Mutations in a Minibinder Against a TaqI-like Specificity Domain

The target was a TaqI-like C-terminal specificity domain-containing protein from bacteria, and the binder was a minibinder of 64 residues.

Target sequence: MIRRRGIRVQYICGLLNSKLLDFYFKIVTTTFNSGYFAANKQYVEKLPIRTINFSDPADVARHDRMVALVQSMLTLHKQSAAARLPDEKERITRQIQTTDRQIDKLVYQLYNLTPAEIAIVEGSS

Starting binder sequence: QESLAEKFAKMSKEEQRKLFKKRFPDISDEDFELFLELFKFYLKSGGKGYKNFDGLFYLLFKDQ

Predicted complex (target, then binder):
């Protein structure tokens, strides 16, 4: 079974549910002032879903790592919903938090954020 | 006013597929179905399990 080389939906979901893109889209979606909306629309159009260079093995590895992290998140959320014991739910919650931090770190790398920009994104959440 | 998530949810599955493939032409049917599972989870949880999909719907609908 050979998959076509293309961006997976897990990669898209990982980006869009990261702190970086959540921060970005919250600014865009909560602005109702027409002048402010025009500036935010221009900004949204400049931060697209980051494409993957499938000719570059390092870039493919970043894509594949994101896919794996998001698949883990789906599994963890299903396990959390099925868990009945508070201690079990707490352990799964910690695993979700760790995986979520790993996704955010990878997104910062994918978009080449500086430490100062990371601090802004994380301080706004 | 109807949210973009509500607008998407009211569309038929075939309309949803066409909208998604217009933005992501290489998406497999398997990955489209996985997205629908994620979206149902998001709606059912009220957003508490995953952050949100508002940015995705903005991107999907902006070229319509």

The site on the target was mostly helical. Val9, Ile12, Cys13, Leu16, Phe25, Val28 and Leu74 offered hydrophobic surface, and Asn17 and His77 were polar. Arg8, Lys41 and Lys78 brought positive charge, Asp22 and Asp100 negative charge. Structures and outcomes alike were computed, and no measurement confirmed whether any mutation helped or harmed binding. Each mutant was built from the best design so far, called the template. The first template was the starting binder, for which the model gave no dependable placement on the target, so its contacts were unknown.

The first mutant was F41R, in helix 3 of the binder. What Phe41 touched could not be read from the template. Against the template, the mutant was predicted to be worse, and the starting binder remained the template. Arg41 had no reliable placement either. The mutation exchanged a hydrophobic ring for a positive charge, but the contacts do not show why that should have hurt.

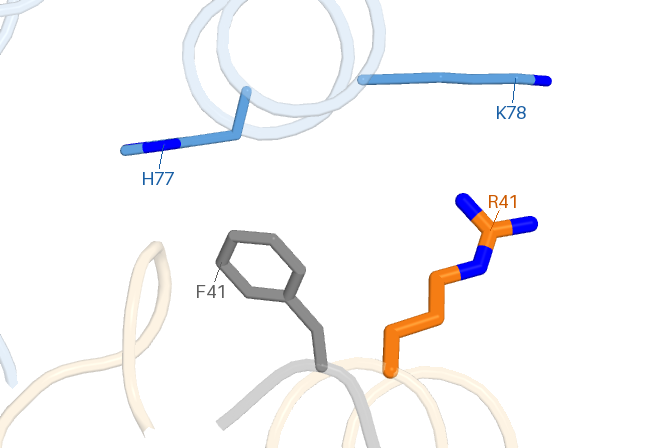
The F41R mutation near target residues His77 and Lys78, with the old side chain in gray, the new one in orange and the target's residues in blue. In every panel, a dashed line is a polar contact in that particular model; only those that persist from model to model count as bonds in the text.

The next mutant, Y58F, removed a hydroxyl group from a ring in helix 4 of the binder. The contacts of Tyr58 were likewise unknown. In the computed comparison, Y58F outperformed the template and replaced it. The model now placed Phe58 against Phe25 and Val28 of the target. A likely reason is that a wholly nonpolar ring suits these hydrophobic neighbors better than one carrying a polar group.

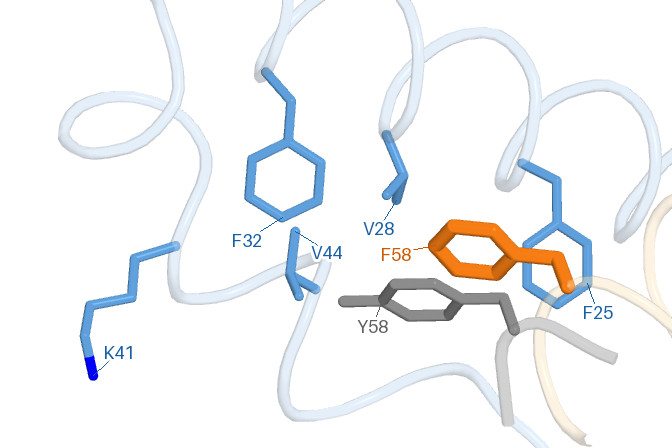
The Y58F mutation near target residues Phe25, Val28, Phe32, Lys41 and Val44.

F24I/L38T/Y50W changed three binder residues at once. In the template, Phe24, in a loop, lay against Ile12 of the target; Leu38, in helix 3, against Cys13 and Leu74; and Tyr50, in another loop, against Asn17, Met73 and His77. The model's output was strongly impaired binding, so the template stayed as it was. No dependable pose remained to show the new contacts. L38T put a smaller, polar side chain where a hydrophobic one had met hydrophobic residues, which may have contributed, but the three effects cannot be separated.

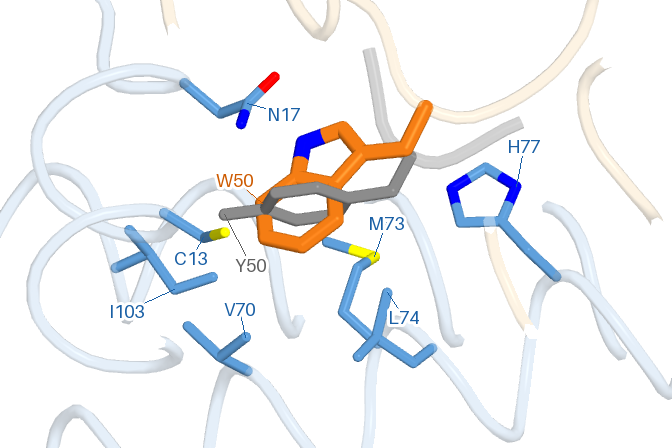
The Y50W mutation near target residues Cys13, Asn17, Val70, Met73, Leu74, His77 and Ile103.

F58M returned to helix 4, where the template's Phe58 rested against Phe25 and Val28 of the target. The verdict on this mutant was reduced predicted binding, and Phe58 was kept. Met58 could not be placed with confidence. Methionine is hydrophobic but has no ring, so the result, read with that of Y58F, suggests that this position favors a side chain both aromatic and nonpolar.

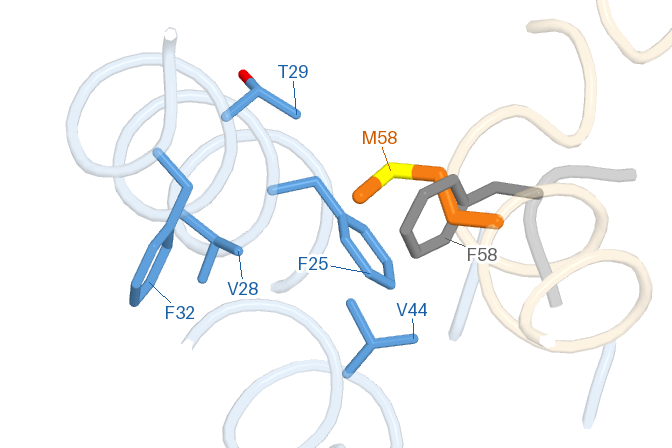
The F58M mutation near target residues Phe25, Val28, Thr29, Phe32 and Val44.

G55N gave a side chain to a helix 4 residue that had none. Gly55 had made only slight contact with Phe25 of the target. Against the template, the mutant was predicted to be better, and it became the new template. The side chain of Asn55 formed a hydrogen bond to the backbone of the target's Leu16 and lay against Leu16 and Phe25. These added contacts probably account for the gain, even though others disappeared: binder Phe20 with Val9, and the salt bridges of binder Glu37 with Lys78 and Lys51 with Asp104.

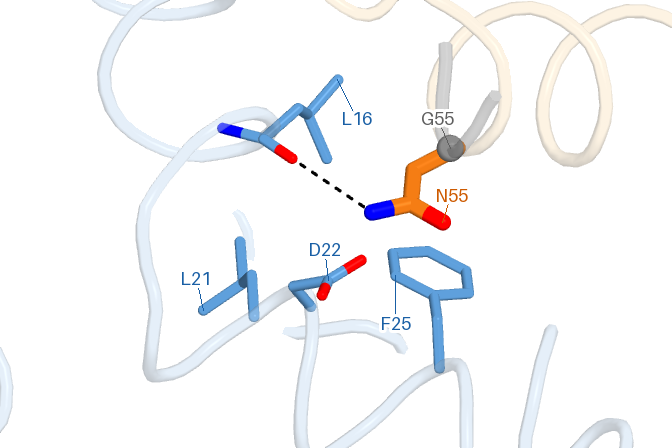
The G55N mutation near target residues Leu16, Leu21, Asp22 and Phe25.

Y50L was tried alone in the loop before helix 4. Tyr50 lay against Met73, His77 and Ile103 of the target, and its backbone formed a hydrogen bond to His77. The mutant underperformed the template in the prediction, so Tyr50 was retained. Leu50 made only light contact with Asn17 and Met73, as might be expected of a smaller side chain without a ring. Binder Phe58 also lost Phe25. Contacts regained by binder Phe20 with Val9 and Glu37 with Lys78, and a new one between binder Phe53 and Asn17, did not make up the difference.

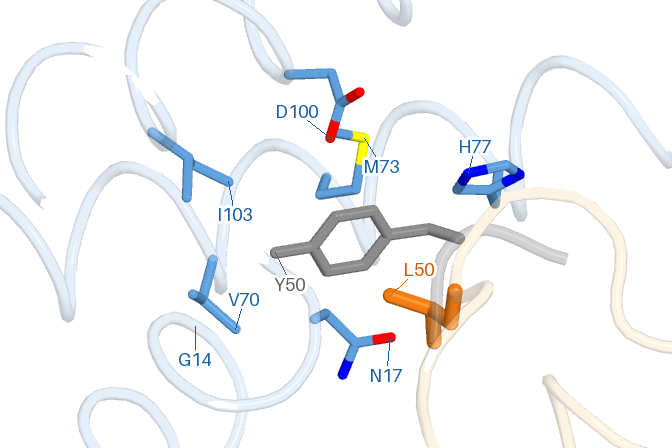
The Y50L mutation near target residues Gly14, Asn17, Val70, Met73, His77, Asp100 and Ile103.

L38M/N52F/L56I altered one residue in helix 3 and two in helix 4. Leu38 touched Leu74 of the target, Leu56 touched Leu16, and the backbone of Asn52 formed a hydrogen bond to Asn17. The model's output was improved binding, and all three mutations entered the template. Met38 now reached both Cys13 and Leu74, Phe52 lay against Cys13, Leu16 and Asn17, and Ile56 kept Leu16. Binder Ile27 also met Val9, and Glu37 again paired with Lys78. The wider hydrophobic contact of Phe52 is a plausible source of the gain, but no single mutation can be given the credit.

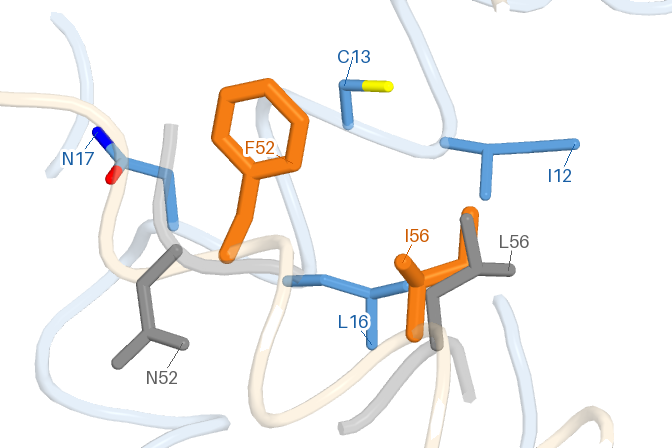
The N52F and L56I mutations near target residues Ile12, Cys13, Leu16 and Asn17.

D31K reversed a charge in helix 3 of the binder. Asp31 rested against Arg8 and Val9 of the target, formed a salt bridge with Arg8, and made a side-chain hydrogen bond to the backbone of Val9. The verdict was much reduced predicted binding, and Asp31 stayed in the template. The binder took up a different pose, in which Lys31 made only slight contact with Val44 and Glu45. Lysine carries the same charge as Arg8 and could not replace the salt bridge, which probably explains the loss.

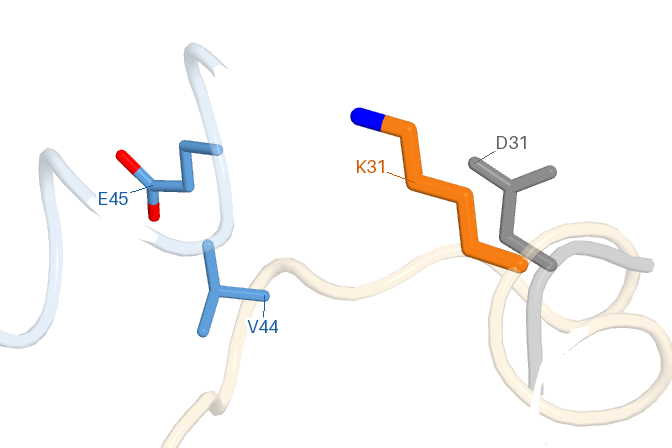
The D31K mutation near target residues Val44 and Glu45, with the old binder laid onto the new pose.

F52W exchanged one aromatic residue for a larger one in helix 4. Phe52 lay against Cys13, Leu16 and Asn17 of the target. The mutant was predicted to be about equivalent to the template, which was left unchanged. Trp52 kept its contact with Asn17 but not those with Cys13 and Leu16. Retaining an aromatic side chain may have been enough to hold the result level, though the narrower contact does not itself explain it.

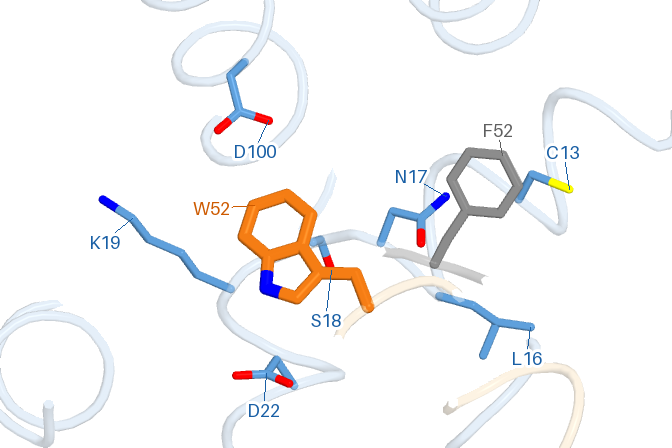
The F52W mutation near target residues Cys13, Leu16, Asn17, Ser18, Lys19, Asp22 and Asp100.

E30D/F35E/F52D joined two helix 3 mutations to one in helix 4. Glu30 had no steady contact with the target, Phe35 lay against Val9, and Phe52 against Cys13, Leu16 and Asn17. The mutant fell far short of the template in the prediction and was not carried forward. No reliable pose was left to compare. Two hydrophobic rings had given way to negative charges beside hydrophobic target residues, a likely cause of trouble, although the shares of F35E and F52D remain unknown.

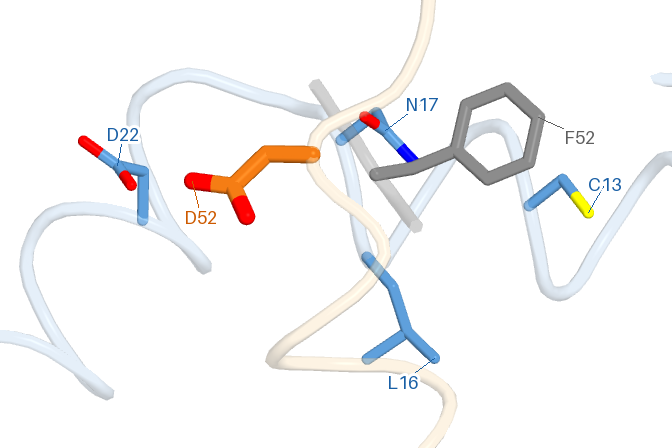
The F52D mutation near target residues Cys13, Leu16, Asn17 and Asp22.

F35M/K51Q/N55E again touched several parts of the binder. Phe35 met Val9 of the target; Lys51, in the loop before helix 4, lightly touched Asn17 and Asp22; and Asn55 held its side-chain hydrogen bond to the backbone of Leu16 while resting against Leu16 and Phe25. The model's output was severely impaired binding, and the template stood. The new side chains had no dependable placement. K51Q removed a positive charge close to Asp22, which may have mattered, but nothing isolates it from the other two.

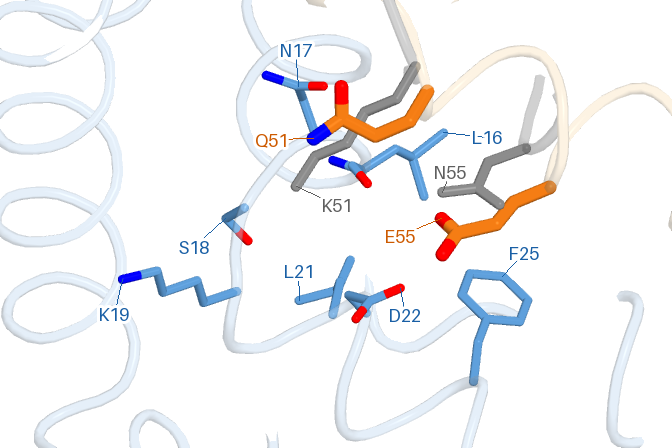
The K51Q and N55E mutations near target residues Leu16, Asn17, Ser18, Lys19, Leu21, Asp22 and Phe25.

D31N/K51Y removed one negative and one positive charge from the binder. Asp31 still had its salt bridge with Arg8 and its hydrogen bond to the backbone of Val9, while Lys51 lightly touched Asn17 and Asp22. The verdict was far weaker predicted binding, and neither mutation was kept. The pose could not be trusted. Asparagine is close to aspartate in size but is uncharged, so it could not form the salt bridge with Arg8. That probably contributed, with K51Y as a possible second cause.

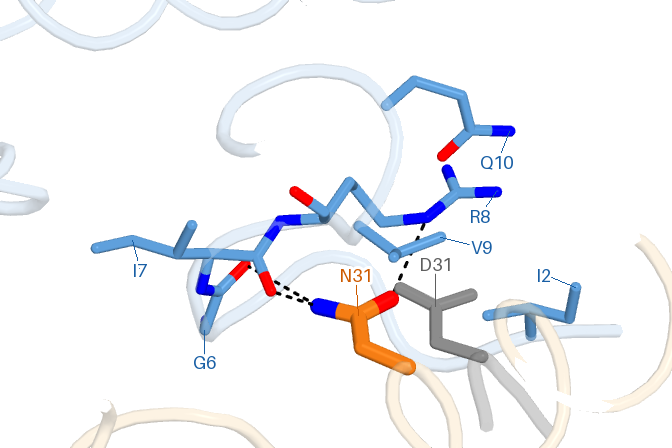
The D31N mutation near target residues Ile2, Gly6, Ile7, Arg8, Val9 and Gln10.

F41M/Y50L replaced two aromatic residues with flexible or smaller hydrophobic ones. In the current template, Phe41 lay against His77, Lys78 and Ala81 of the target, and Tyr50 against Leu74. Against that template, the mutant was predicted to be better, and both mutations were carried forward. Met41 met Leu74 and Lys78, and Leu50 met His77. Y50L alone had been predicted to be worse in an earlier template, so its effect here may depend on F41M or on the mutations adopted in between. The contacts do not settle which.

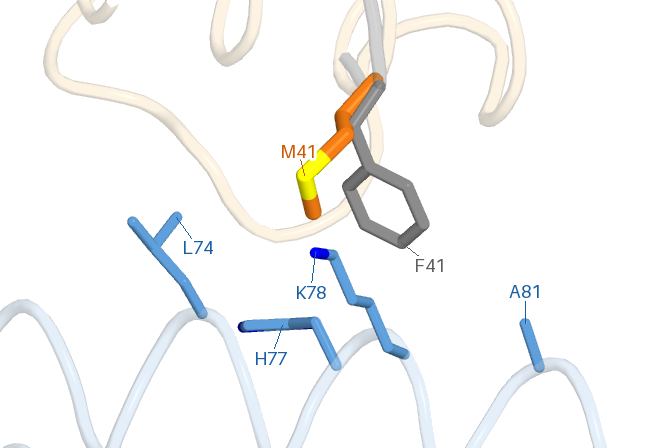
The F41M mutation near target residues Leu74, His77, Lys78 and Ala81.

D31I put a hydrophobic side chain at position 31, alone. Asp31 formed the same salt bridge with Arg8 and hydrogen bond to the backbone of Val9 as before. The mutant underperformed the template by a wide margin in the prediction, and Asp31 was kept. Ile31 had no reliable placement. Isoleucine could still touch a hydrophobic neighbor such as Val9, but it has neither the charge to pair with Arg8 nor a polar group for the hydrogen bond, which is the likely reason.

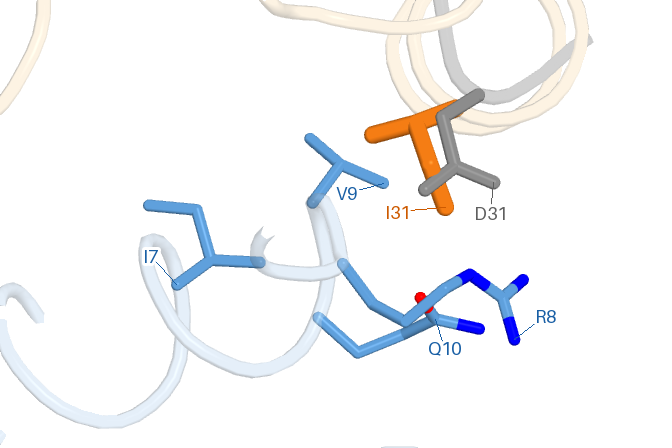
The D31I mutation near target residues Ile7, Arg8, Val9 and Gln10, with the mutant laid onto the earlier design's pose.

R23Q/D54P changed residues at the margin of the interface. Arg23, in helix 2 of the binder, had only slight contact with Ile49 of the target, and Asp54, in helix 4, had no steady contact. The model's output was improved binding, and the pair joined the template. Neither Gln23 nor Pro54 touched the target steadily. Binder Asn55 gained a hydrogen bond to Asp22, but the contacts do not show how either mutation brought this about, or whether it accounts for the gain.

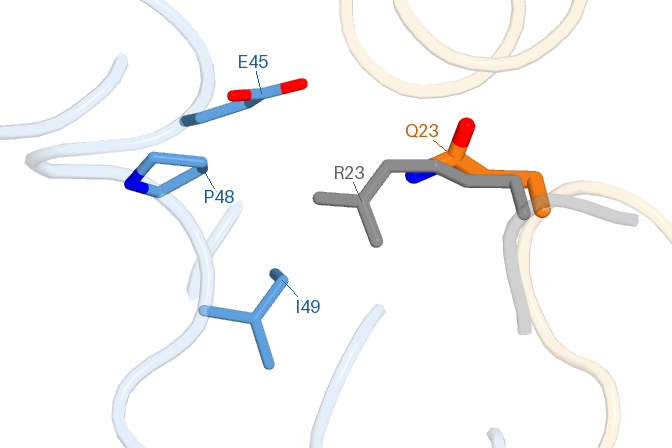
The R23Q mutation near target residues Glu45, Pro48 and Ile49.

F24T/D31S/K62N placed three small or polar side chains in the binder. Phe24 lay against Ile12 of the target, Lys62, in helix 4, against Val44, and Asp31 bound Arg8 and Val9 as already described. The verdict was greatly reduced predicted binding, leaving the template unchanged. No trustworthy pose showed the replacements. Serine has no charge to offer Arg8, so D31S probably took part, in line with D31K and D31I, each harmful alone in the predictions. The roles of F24T and K62N stay open.

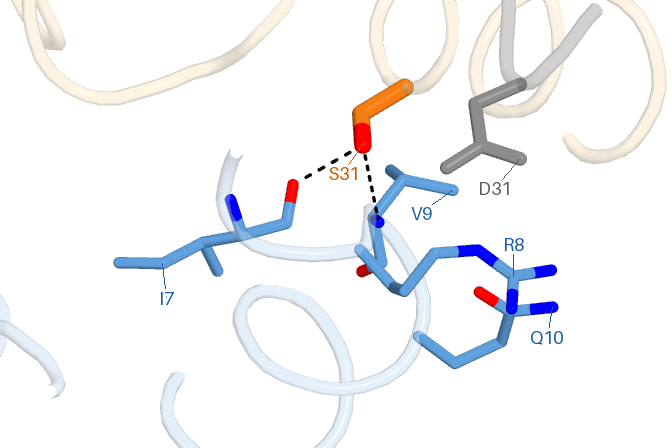
The D31S mutation near target residues Ile7, Arg8, Val9 and Gln10.

I27R/L50F changed two loop residues of the binder. Ile27 sat among Ile7, Val9 and Ile12 of the target, and Leu50 touched Leu74 and His77. Against the template, the mutant was predicted to be far worse, and it was set aside. Neither new side chain could be placed confidently. Arginine brings a positive charge to a hydrophobic cluster, a plausible cause, but L50F was present too and its effect was not tested separately.

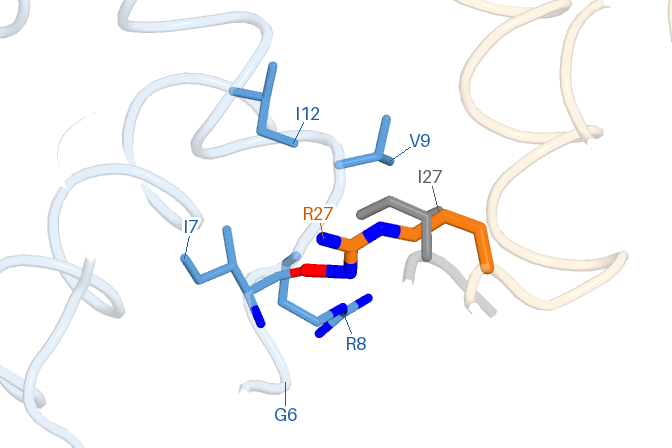
The I27R mutation near target residues Gly6, Ile7, Arg8, Val9 and Ile12.

M41R/G49K/L50R added three positive charges to the binder. Met41 lay against Leu74 and Lys78 of the target, Gly49 lightly touched His77, and Leu50 met Leu74 and His77. In the computed comparison the mutant did much worse than the template, which was retained. Arg41 still lay against Lys78, now with like charges close together; Lys49 had no steady contact, and Arg50 only grazed Asn17. Binder Leu59 gained Ile49, while Phe52 lost Asn17. Repulsion at Lys78 and the loss of hydrophobic contact with Leu74 are likely contributors, not separable here.

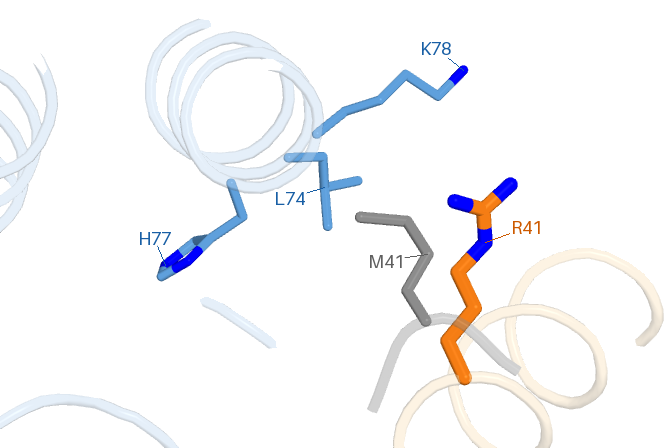
The M41R mutation near target residues Leu74, His77 and Lys78.

The best design was therefore the template formed by R23Q/D54P, which carried R23Q/L38M/F41M/Y50L/N52F/D54P/G55N/L56I/Y58F relative to the starting binder. It was predicted to be far better than that binder, with a confidently modelled interface.

Final binder sequence: QESLAEKFAKMSKEEQRKLFKKQFPDISDEDFELFLEMFKMYLKSGGKGLKFFPNIFFLLFKDQ

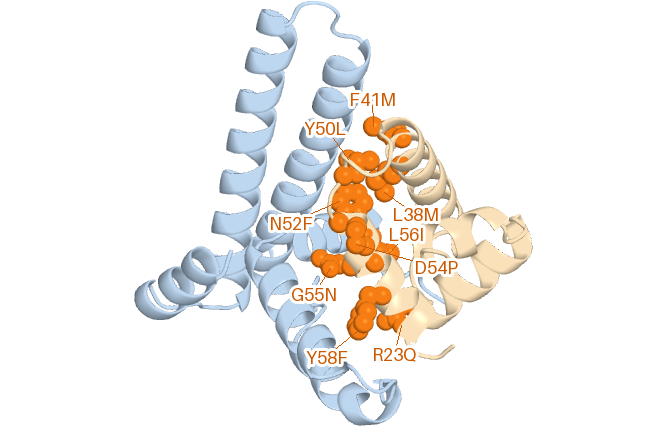
The whole final complex, with the target in pale blue, the binder in pale orange and the side chains that differ from the start as orange spheres.

What this target wants, as far as the predictions show, is a hydrophobic surface with a few well-placed polar contacts. The clearest requirement is a negative charge at binder position 31, where Asp31 pairs with Arg8 and bonds to the backbone of Val9; lysine and isoleucine each failed there alone, and asparagine and serine failed in combinations. Position 58 favors phenylalanine, set among Phe25, Val28, Thr29 and Val44, over both tyrosine and methionine. Position 52 accepts phenylalanine or tryptophan near Asn17. Position 55 favors asparagine over glycine, for its bonds to the Leu16 backbone and Asp22.

Other preferences are less certain because mutations came together. Hydrophobic side chains at 24, 27, 34 and 35 cover Ile7, Val9, Gln10 and Ile12, and those at 38, 56 and 59 cover Cys13, Leu16, Phe25 and Leu74. Methionine at 41 and leucine at 50 serve the Leu74, His77 and Lys78 region in the final design, though leucine at 50 was unfavorable in an earlier one. Lys51 pairs with Asp100, and keeping its positive charge seems prudent. The predictions favor avoiding positive charge near Arg8 and Lys78, and charged side chains against the hydrophobic patches.